The starting design is a 118-residue nanobody (VHH) against a bacterial NIF system FeS cluster assembly NifU C-terminal domain-containing protein.

Target sequence: MELNQKVKKIIDGVRPAVQADGGDVELVDVNAQTGVVTVRLHGACVGCALADITVHAGLEQRLRKSIPEITAVKVTA

Starting design: EVQLQESGGGLVQAGGSLRLSCAASGSTLIGALPGWYRQAPGKQREVVAVIAFGIFTYYVDSVKGRFTISRDNAKNTVYLQMNSLKPEDTAVYYCNVRRYSNPDSGEWGKGTLVTVSS

Backbone model:
């Protein structure tokens, strides 16, 4: 399974909970050379710095635990 | 308007455990960003733990592995399980609940005192 598909599967797994609270998470990019995953937050989670920090930390932990090639998560506008 | 009531504080010896509760009324926790904060005498209020979307958690480094935040939507309540308490955890603990759509609208509880004796 390609790295992008592994990452997408994890992101899709968390989306129902985020959507239930009025937000969403979009997978924007997976850089196979650096291991950096870029996501965009939508809806209720936009513009709340504490939510951004919490989601960023939580996603990074989940991805790095499951996929050793992942080094960091970036949240983009 | 959301009304918040903290409970569960008290005096405990170092190494002990406490469970704080923050009961919300007047609005649901769905679509909200609940968190626990603390303020020791002479210090600024600091974030302790936050739970986003019911599944993402953030903890200040000094409590990682000892404290657990959780949310029970059926009871409209946020919990903070505090284990392995240290004297430096002594503070008034506050819950705060804000909407993702309006992060400046957060309401504060009145606080519950936690005192950890050595």
């Amino acid at each position: 399974m390609e790295l992008n598909q592994k990452v997408k599967k994890i992101i899709d797994g968390v989306r129902p909970a985020v959507q239930a609270d009025g937000g969403d998470v979009e997978l924007v990019d997976v850089n196979a050379q650096t291991g950096v995953v870029t996501v965009r937050l939508h809806g209720a989670c936009v513009g709340c710095a504490l939510a951004d920090i919490t989601v960023h930390a939580g996603l990074e932990q989940r991805l790095r635990k499951s996929i050793p090639e992942i080094t960091a998560v970036k949240v983009t506008a | 308007e959301v009304q918040l009531q903290e409970s569960g504080g008290g005096l405990v010896q170092a190494g002990g455990s406490l469970r704080l509760s923050c009961a919300a009324s007047g609005s649901t926790l769905i679509g909200a960003l609940p968190g626990w904060y603390r303020q020791a005498p002479g210090k600024q209020r600091e974030v302790v733990a936050v739970i986003a979307f019911g599944i993402f958690t953030y903890y200040v480094d000094s409590v990682k592995g000892r404290f657990t935040i959780s949310r029970d939507n059926a009871k409209n309540t946020v919990y903070l399980q505090m284990n392995s308490l240290k004297p430096e955890d002594t503070a008034v603990y506050y819950c705060n609940v804000r909407r993702y759509s309006n992060p400046d609208s957060g309401e504060w509880g009145k606080g519950t005192l936690v005192t950890v004796s050595s």

All structures and changes in binding described here come from computation, not measurement. Residues are numbered sequentially along each chain, without an antibody numbering scheme.

The binder sits on a largely helical surface. In CDR2, Phe53 lies against target Val18, Asp21, Cys45 and Val55, while Phe56 covers target Val14, Val18, Thr54, Val55, Gly58 and Leu59. Binder Ala52, Ile55 and Tyr58 extend this patch. Target Asp21 forms a hydrogen bond with the backbone of binder Gly31 and a salt bridge with framework Arg71. From CDR3, Tyr100 and Pro103 reach the target loop carrying Ala44 and Cys48.

## Candidate 1: positions 53, 55 and 57

By the model's reckoning, p.Phe53Ile + p.Ile55Thr + p.Thr57Tyr gives a far weaker binder than the starting design. No reliable pose emerges. Shrinking Phe53 and making Ile55 polar plausibly erodes hydrophobic packing on target Val14, Ala17 and Val18, though the added bulk at binder position 57 may also matter.

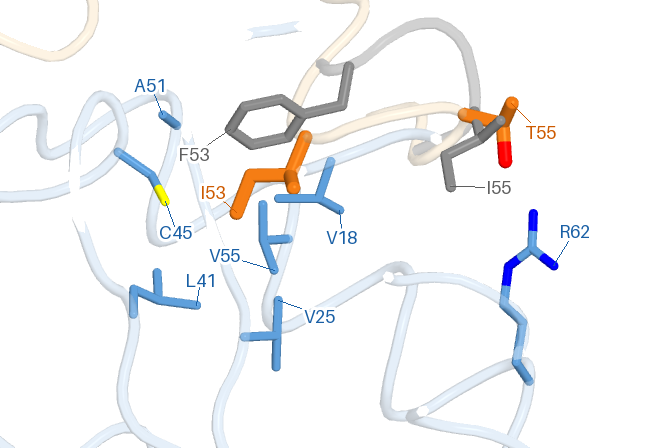
The p.Phe53Ile + p.Ile55Thr swaps are laid onto the earlier pose, with old side chains gray, new ones orange, and target residues including Val18, Val55 and Arg62 blue. These views use one predicted model apiece and draw its polar contacts as dashes; the text goes by what most predictions agree on, which may be fewer bonds.

## Candidate 2: position 100

If we introduce p.Tyr100Leu, the prediction is tighter binding. The CDR3 tyrosine rests on target Asp21, Ala44 and Ala51, whereas leucine keeps only Ala44. A smaller side chain may fit more easily beside the target loop, but the contacts alone do not explain the gain. This becomes the working design.

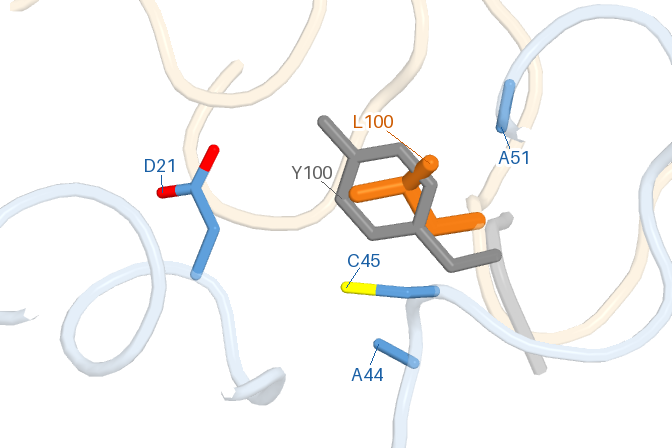
The p.Tyr100Leu swap is shown with target Asp21, Ala44, Cys45 and Ala51.

## Candidate 3: positions 52 and 99

Carrying p.Ala52Tyr + p.Arg99Pro, the binder forms a weaker predicted interaction than the working design. Tyr52 reaches beyond target Thr54 to Ala51 and Val55, and binder Phe53 trades target Val55 for Gly23. CDR1 loses its hydrogen bond to target Asp21 and its packing on Leu50. Position 99 has no lasting contact either way, though proline could distort CDR3.

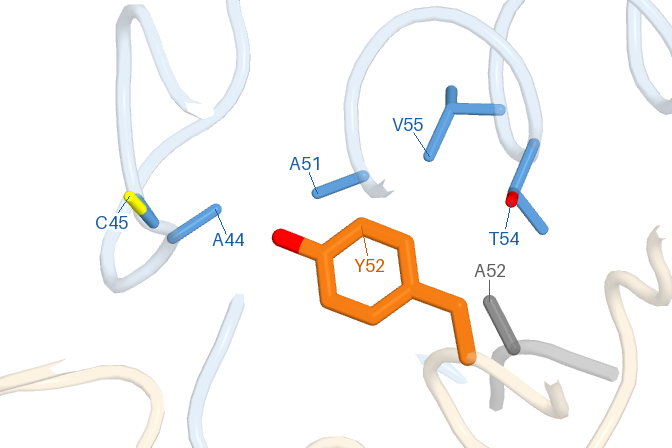
The p.Ala52Tyr swap appears with target Cys45, Ala51, Thr54 and Val55.

## Candidate 4: positions 28 and 32

I'd call p.Thr28Ser + p.Ala32Thr neutral for predicted binding. In CDR1, position 28 stays off the target and position 32 still only grazes target Asp21. The hydrogen bond from binder Gly31 disappears without evident cost. Neither swap is kept.

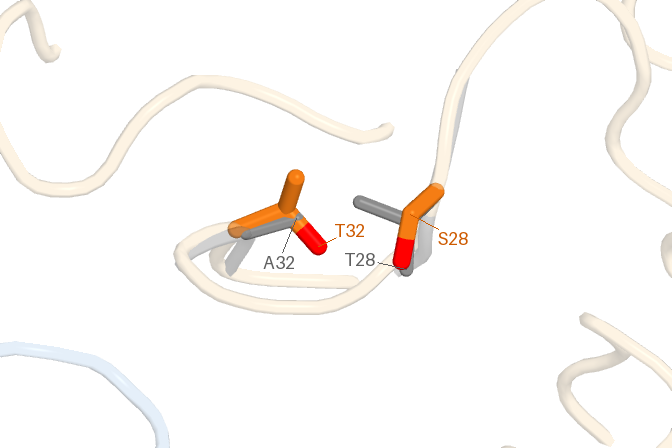
The p.Thr28Ser + p.Ala32Thr swaps have no target residue near enough to draw.

## Candidate 5: positions 32, 52 and 55

The p.Ala32Ser + p.Ala52Leu + p.Ile55Val variant is expected to bind about as well as the working design. Leu52 adds target Ala51 and Val55, while the binder's new Val55 gives up target Val14 and Ala17 but keeps its backbone hydrogen bond to Arg62. Binder Ser32 makes no stable contact. Gains and losses may cancel, and the working design stands.

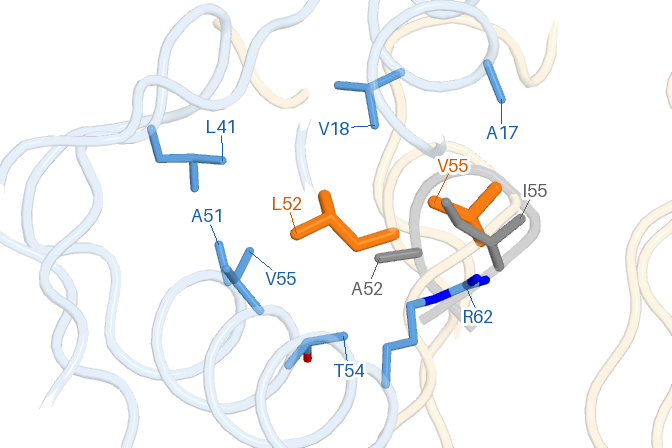
The p.Ala52Leu + p.Ile55Val swaps are drawn with target Ala17, Ala51, Thr54, Val55 and Arg62.

## Candidate 6: positions 58 and 105

The model rates the p.Tyr58Ala + p.Ser105Asp variant roughly as good a binder as the working design. Removing the ring at binder position 58 loses target Ile53 but retains Thr54, and position 105 stays clear of the interface. Either the ring is dispensable here or Asp105 offsets its loss. The pair is not adopted.

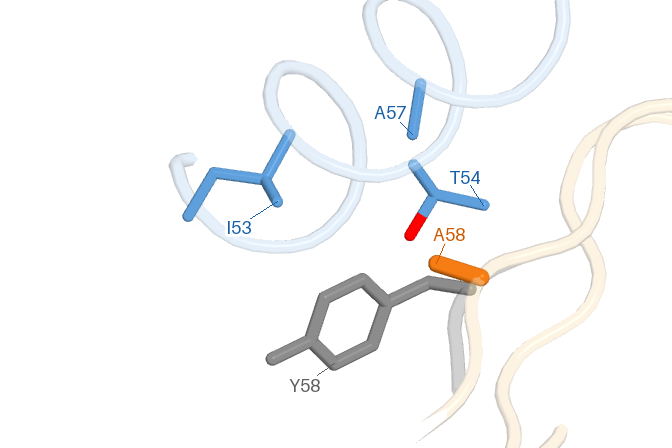
The p.Tyr58Ala swap is shown beside target Ile53, Thr54 and Ala57.

## Candidate 7: positions 105 and 106

With p.Ser105Asp + p.Gly106Glu, we see tighter computed binding. Neither CDR3 position holds the target before or after, and binder Gly31 loses its hydrogen bond, so the contacts offer no explanation. Added negative charge or a less flexible loop might act indirectly. Both swaps join the working design.

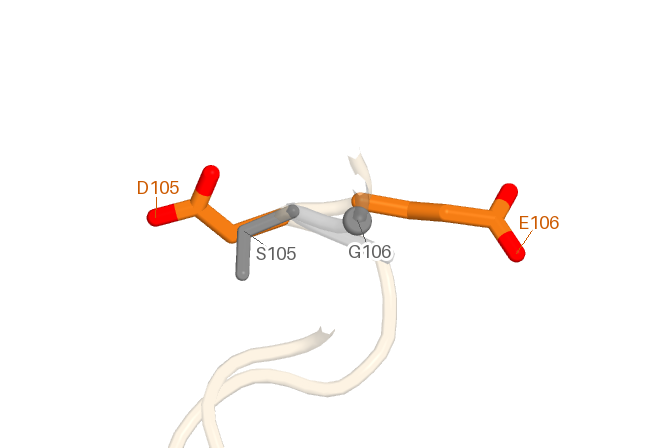
The p.Ser105Asp + p.Gly106Glu swaps appear with no target residue in drawing range.

## Candidate 8: positions 33, 55 and 58

Carrying p.Leu33Trp + p.Ile55Phe + p.Tyr58Asn, the binder has a far weaker modelled interaction than the working design. It cannot be placed with confidence. Tryptophan may be too large for the spot Leu33 occupies on target Leu50 and Ala51, but the other swaps also alter residues resting on target helices, so the cause is unresolved.

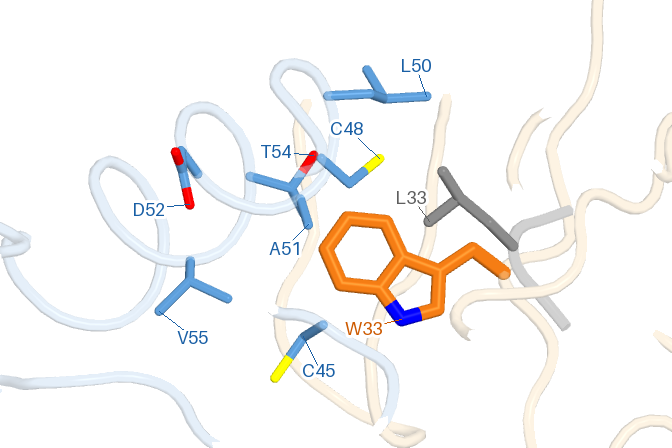
The p.Leu33Trp swap is drawn with target Cys48, Leu50, Ala51 and Thr54.

## Candidate 9: positions 54 and 55

I'd call p.Gly54Tyr + p.Ile55Thr a heavy loser for predicted binding. The complex has no dependable pose. Binder Gly54 only brushes target Asp21, but glycine may permit a CDR2 turn that tyrosine strains. Threonine also brings a hydroxyl to where binder Ile55 meets the nonpolar target Val14 and Ala17.

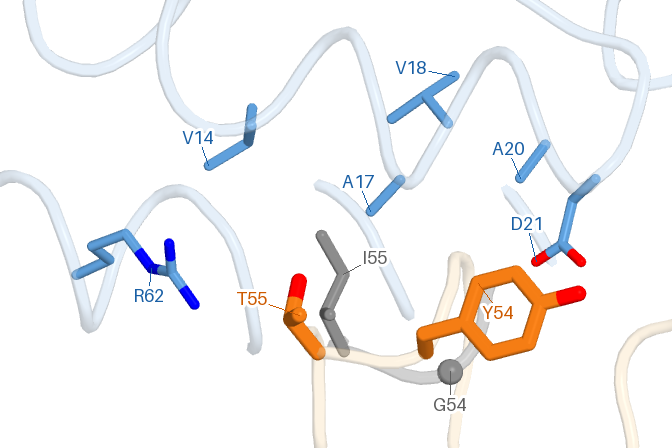
The p.Gly54Tyr + p.Ile55Thr swaps are shown with target Val14, Ala17, Asp21 and Arg62.

## Candidate 10: position 32

The p.Ala32Thr variant is predicted to bind about as avidly as the working design. Alanine and threonine both just skim target Asp21, which suggests the added hydroxyl and methyl find little to do. The working design is unchanged.

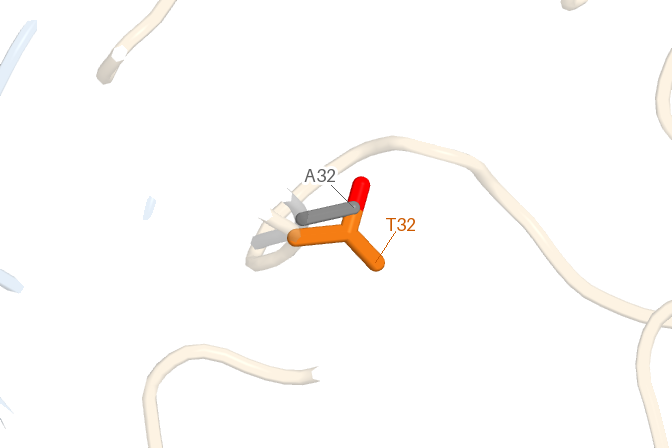
The p.Ala32Thr swap has no target residue close enough to show.

## Candidate 11: positions 52, 58 and 98

By the model's estimate, p.Ala52Tyr + p.Tyr58Ala + p.Arg98Lys makes a far weaker binder than the working design. Tyr52 gains target Leu50 and Ala51 just as binder Leu33 loses them, suggesting that the ring displaces its neighbour. Binder Ala58 lacks the packing on target Ile53, and Lys98 loses a faint touch on target Leu50. The returning Gly31 hydrogen bond does not rescue the combination.

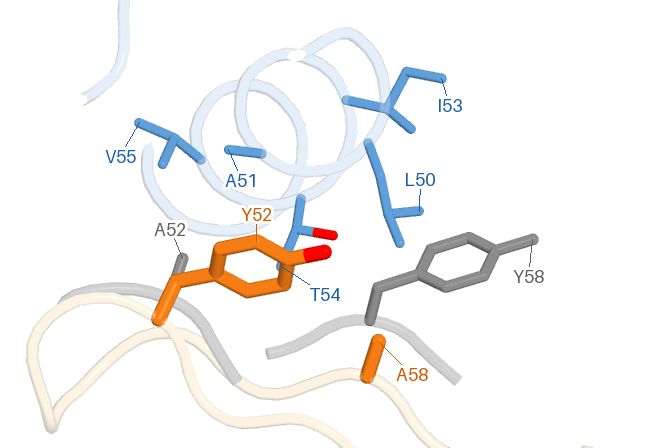
The p.Ala52Tyr + p.Tyr58Ala swaps appear with target Leu50, Ala51, Ile53 and Thr54.

## Candidate 12: positions 32, 34 and 52

If we introduce p.Ala32Thr + p.Pro34Leu + p.Ala52Tyr, predicted binding tightens. Where alanine meets only target Thr54, Tyr52 also packs against Cys45, Ala51 and Val55 and hydrogen-bonds to the Cys45 backbone. Binder Phe53 leaves target Asp21 and Cys45, binder Val47 takes over from Leu33 on target Leu50, and the Gly31 hydrogen bond returns.

Thr32 remains marginal and Leu34 has no lasting target contact. Since Tyr52 fares poorly in earlier combinations, replacing Pro34 may let CDR1 accommodate the ring, but no variant isolates this. All three swaps enter the working design.

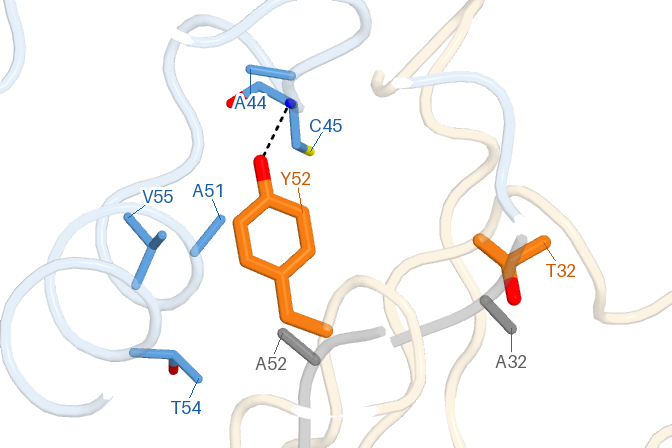
The p.Ala32Thr + p.Ala52Tyr swaps are shown with target Cys45, Ala51, Thr54 and Val55.

## Candidate 13: position 53

Carrying p.Phe53Asn, the binder forms a far weaker computed interaction than the working design. The phenyl ring lies on target Val18, Gly23 and Gly43, and with asparagine no credible pose remains. Glycines expose backbone that a flat ring can cover, and a small polar amide probably cannot do the same job.

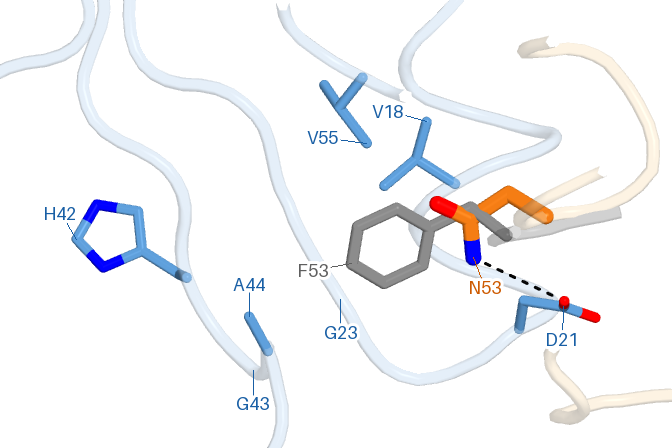
The p.Phe53Asn swap is drawn with target Val18, Asp21, Gly23 and Gly43.

## Candidate 14: leucine at 52

I'd call p.Tyr52Leu neutral for modelled binding. Leucine keeps target Ala51 and Thr54 but loses Val55 and Cys45, hydrogen bond included, while binder Phe53 regains target Asp21. Nonpolar packing therefore seems sufficient here without the tyrosine hydroxyl. The working design retains Tyr52.

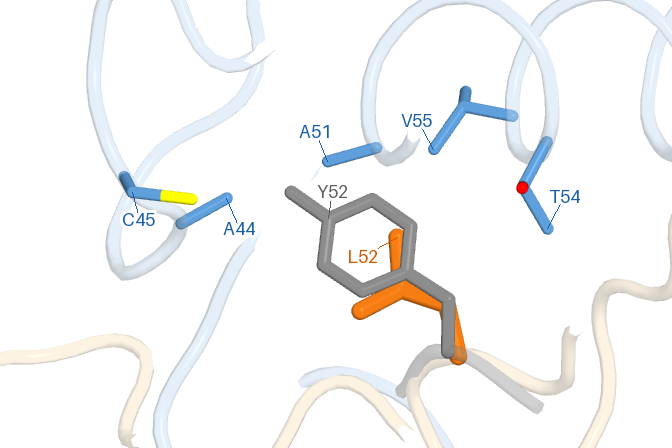
The p.Tyr52Leu swap appears beside target Cys45, Ala51, Thr54 and Val55.

## Candidate 15: aspartate at 52

The p.Tyr52Asp variant is expected to bind far less avidly than the working design. No trustworthy pose is found. Unlike tyrosine or leucine, aspartate would press a charge against target Ala51 and Val55, likely shedding water with little in return.

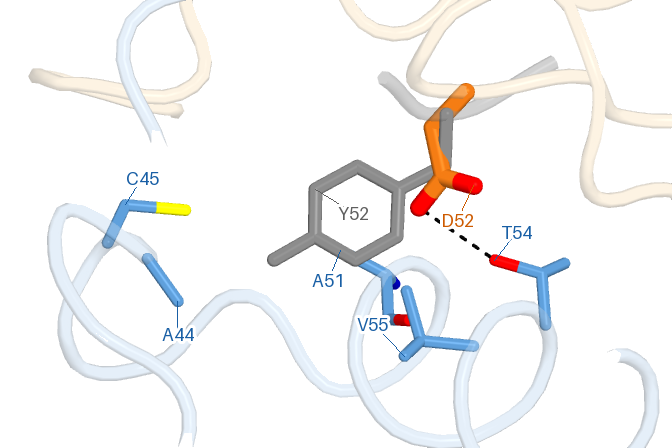
The p.Tyr52Asp swap is shown with target Cys45, Ala51, Thr54 and Val55.

## Candidate 16: positions 30, 31 and 58

The model makes p.Ile30Pro + p.Gly31Met + p.Tyr58Asn a far weaker binder than the working design. Its placement is uncertain. Binder Ile30 and Gly31 both engage target Asp21, and adding proline while removing glycine could reshape that stretch. Asn58 also replaces a ring resting on target Ile53 and Thr54, and these effects cannot be separated.

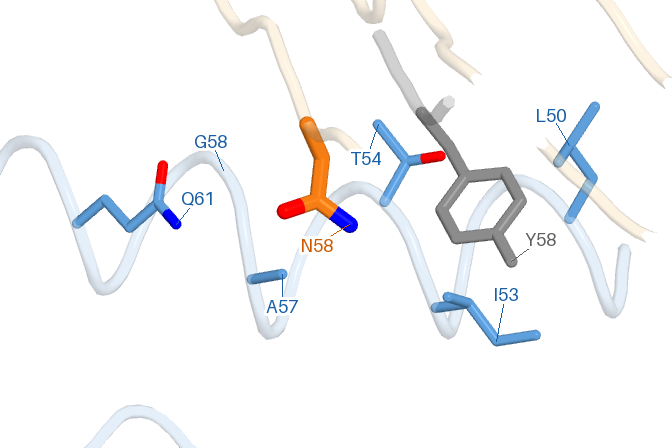
The p.Tyr58Asn swap is drawn with target Ile53, Thr54 and Ala57.

## Candidate 17: positions 98 and 100

With p.Arg98Gly + p.Leu100Phe, we see far looser predicted binding than with the working design. Binder position 100 shifts from target Cys45 to Ala44, and position 98 no longer grazes target Cys48. Binder Val47, Tyr52 and Phe56 lose their packing on target Leu50, Cys45 and Arg62, respectively. Glycine may loosen CDR3, or a ring at 100 may fit poorly, consistent with the earlier preference for leucine over tyrosine.

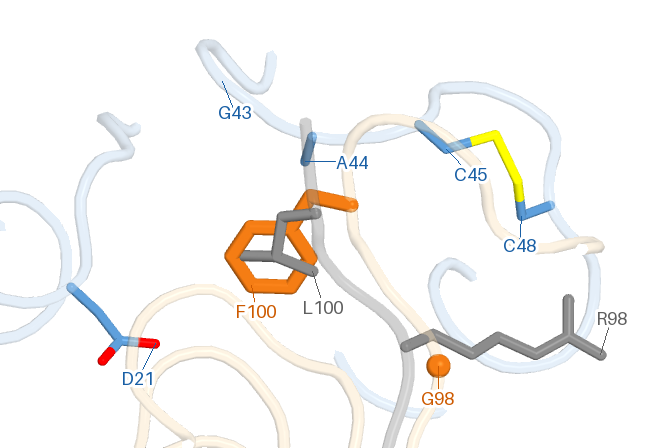
The p.Arg98Gly + p.Leu100Phe swaps appear with target Ala44, Cys45 and Cys48.

## The final design

The best design is candidate 12, which differs from the start by p.Ala32Thr + p.Pro34Leu + p.Ala52Tyr + p.Tyr100Leu + p.Ser105Asp + p.Gly106Glu. Its predicted binding is far better than the starting design's, and its interface is modelled with moderate confidence.

Final sequence: EVQLQESGGGLVQAGGSLRLSCAASGSTLIGTLLGWYRQAPGKQREVVAVIYFGIFTYYVDSVKGRFTISRDNAKNTVYLQMNSLKPEDTAVYYCNVRRLSNPDDEEWGKGTLVTVSS

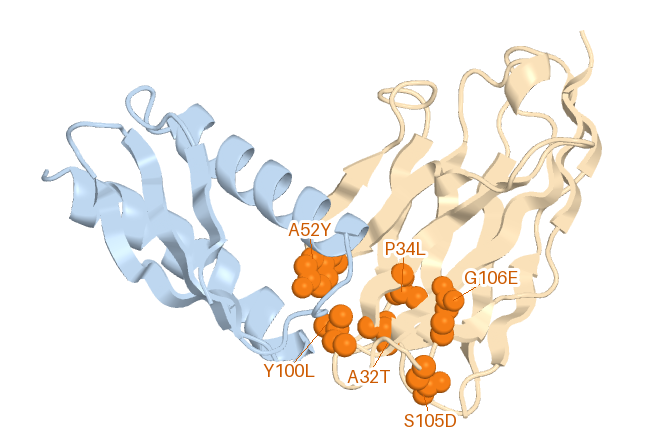
The whole final complex shows the target in pale blue, the binder in pale orange, and side chains that differ from the start as orange spheres.

## What this target wants

The predictions favor a hydrophobic CDR2 spread across the target's helices. Binder Phe53 has the clearest support as an anchor. Phe56 packs broadly but is untested, and position 55 appears suited to a branched aliphatic side chain. In the final background, position 52 takes tyrosine or leucine about equally well.

Around this core, binder Ile30, Gly31 and Arg71 engage target Asp21, although the Gly31 hydrogen bond seems dispensable. Binder Tyr37, Val47 and Val50 cover target Leu50. Leucine is favored over tyrosine at binder position 100. The acidic pair at 105 and 106 is worth keeping despite its lack of contacts, as is Leu34 together with Thr32 and Tyr52.

The predictions argue most directly against asparagine at binder position 53 and aspartate at 52, and by inference against small polar or charged groups in that core. Combinations that put threonine at 55, enlarge Leu33, Gly31 or Gly54, put asparagine at 58, or replace Arg98 also fare badly, so those swaps are best avoided until tested singly.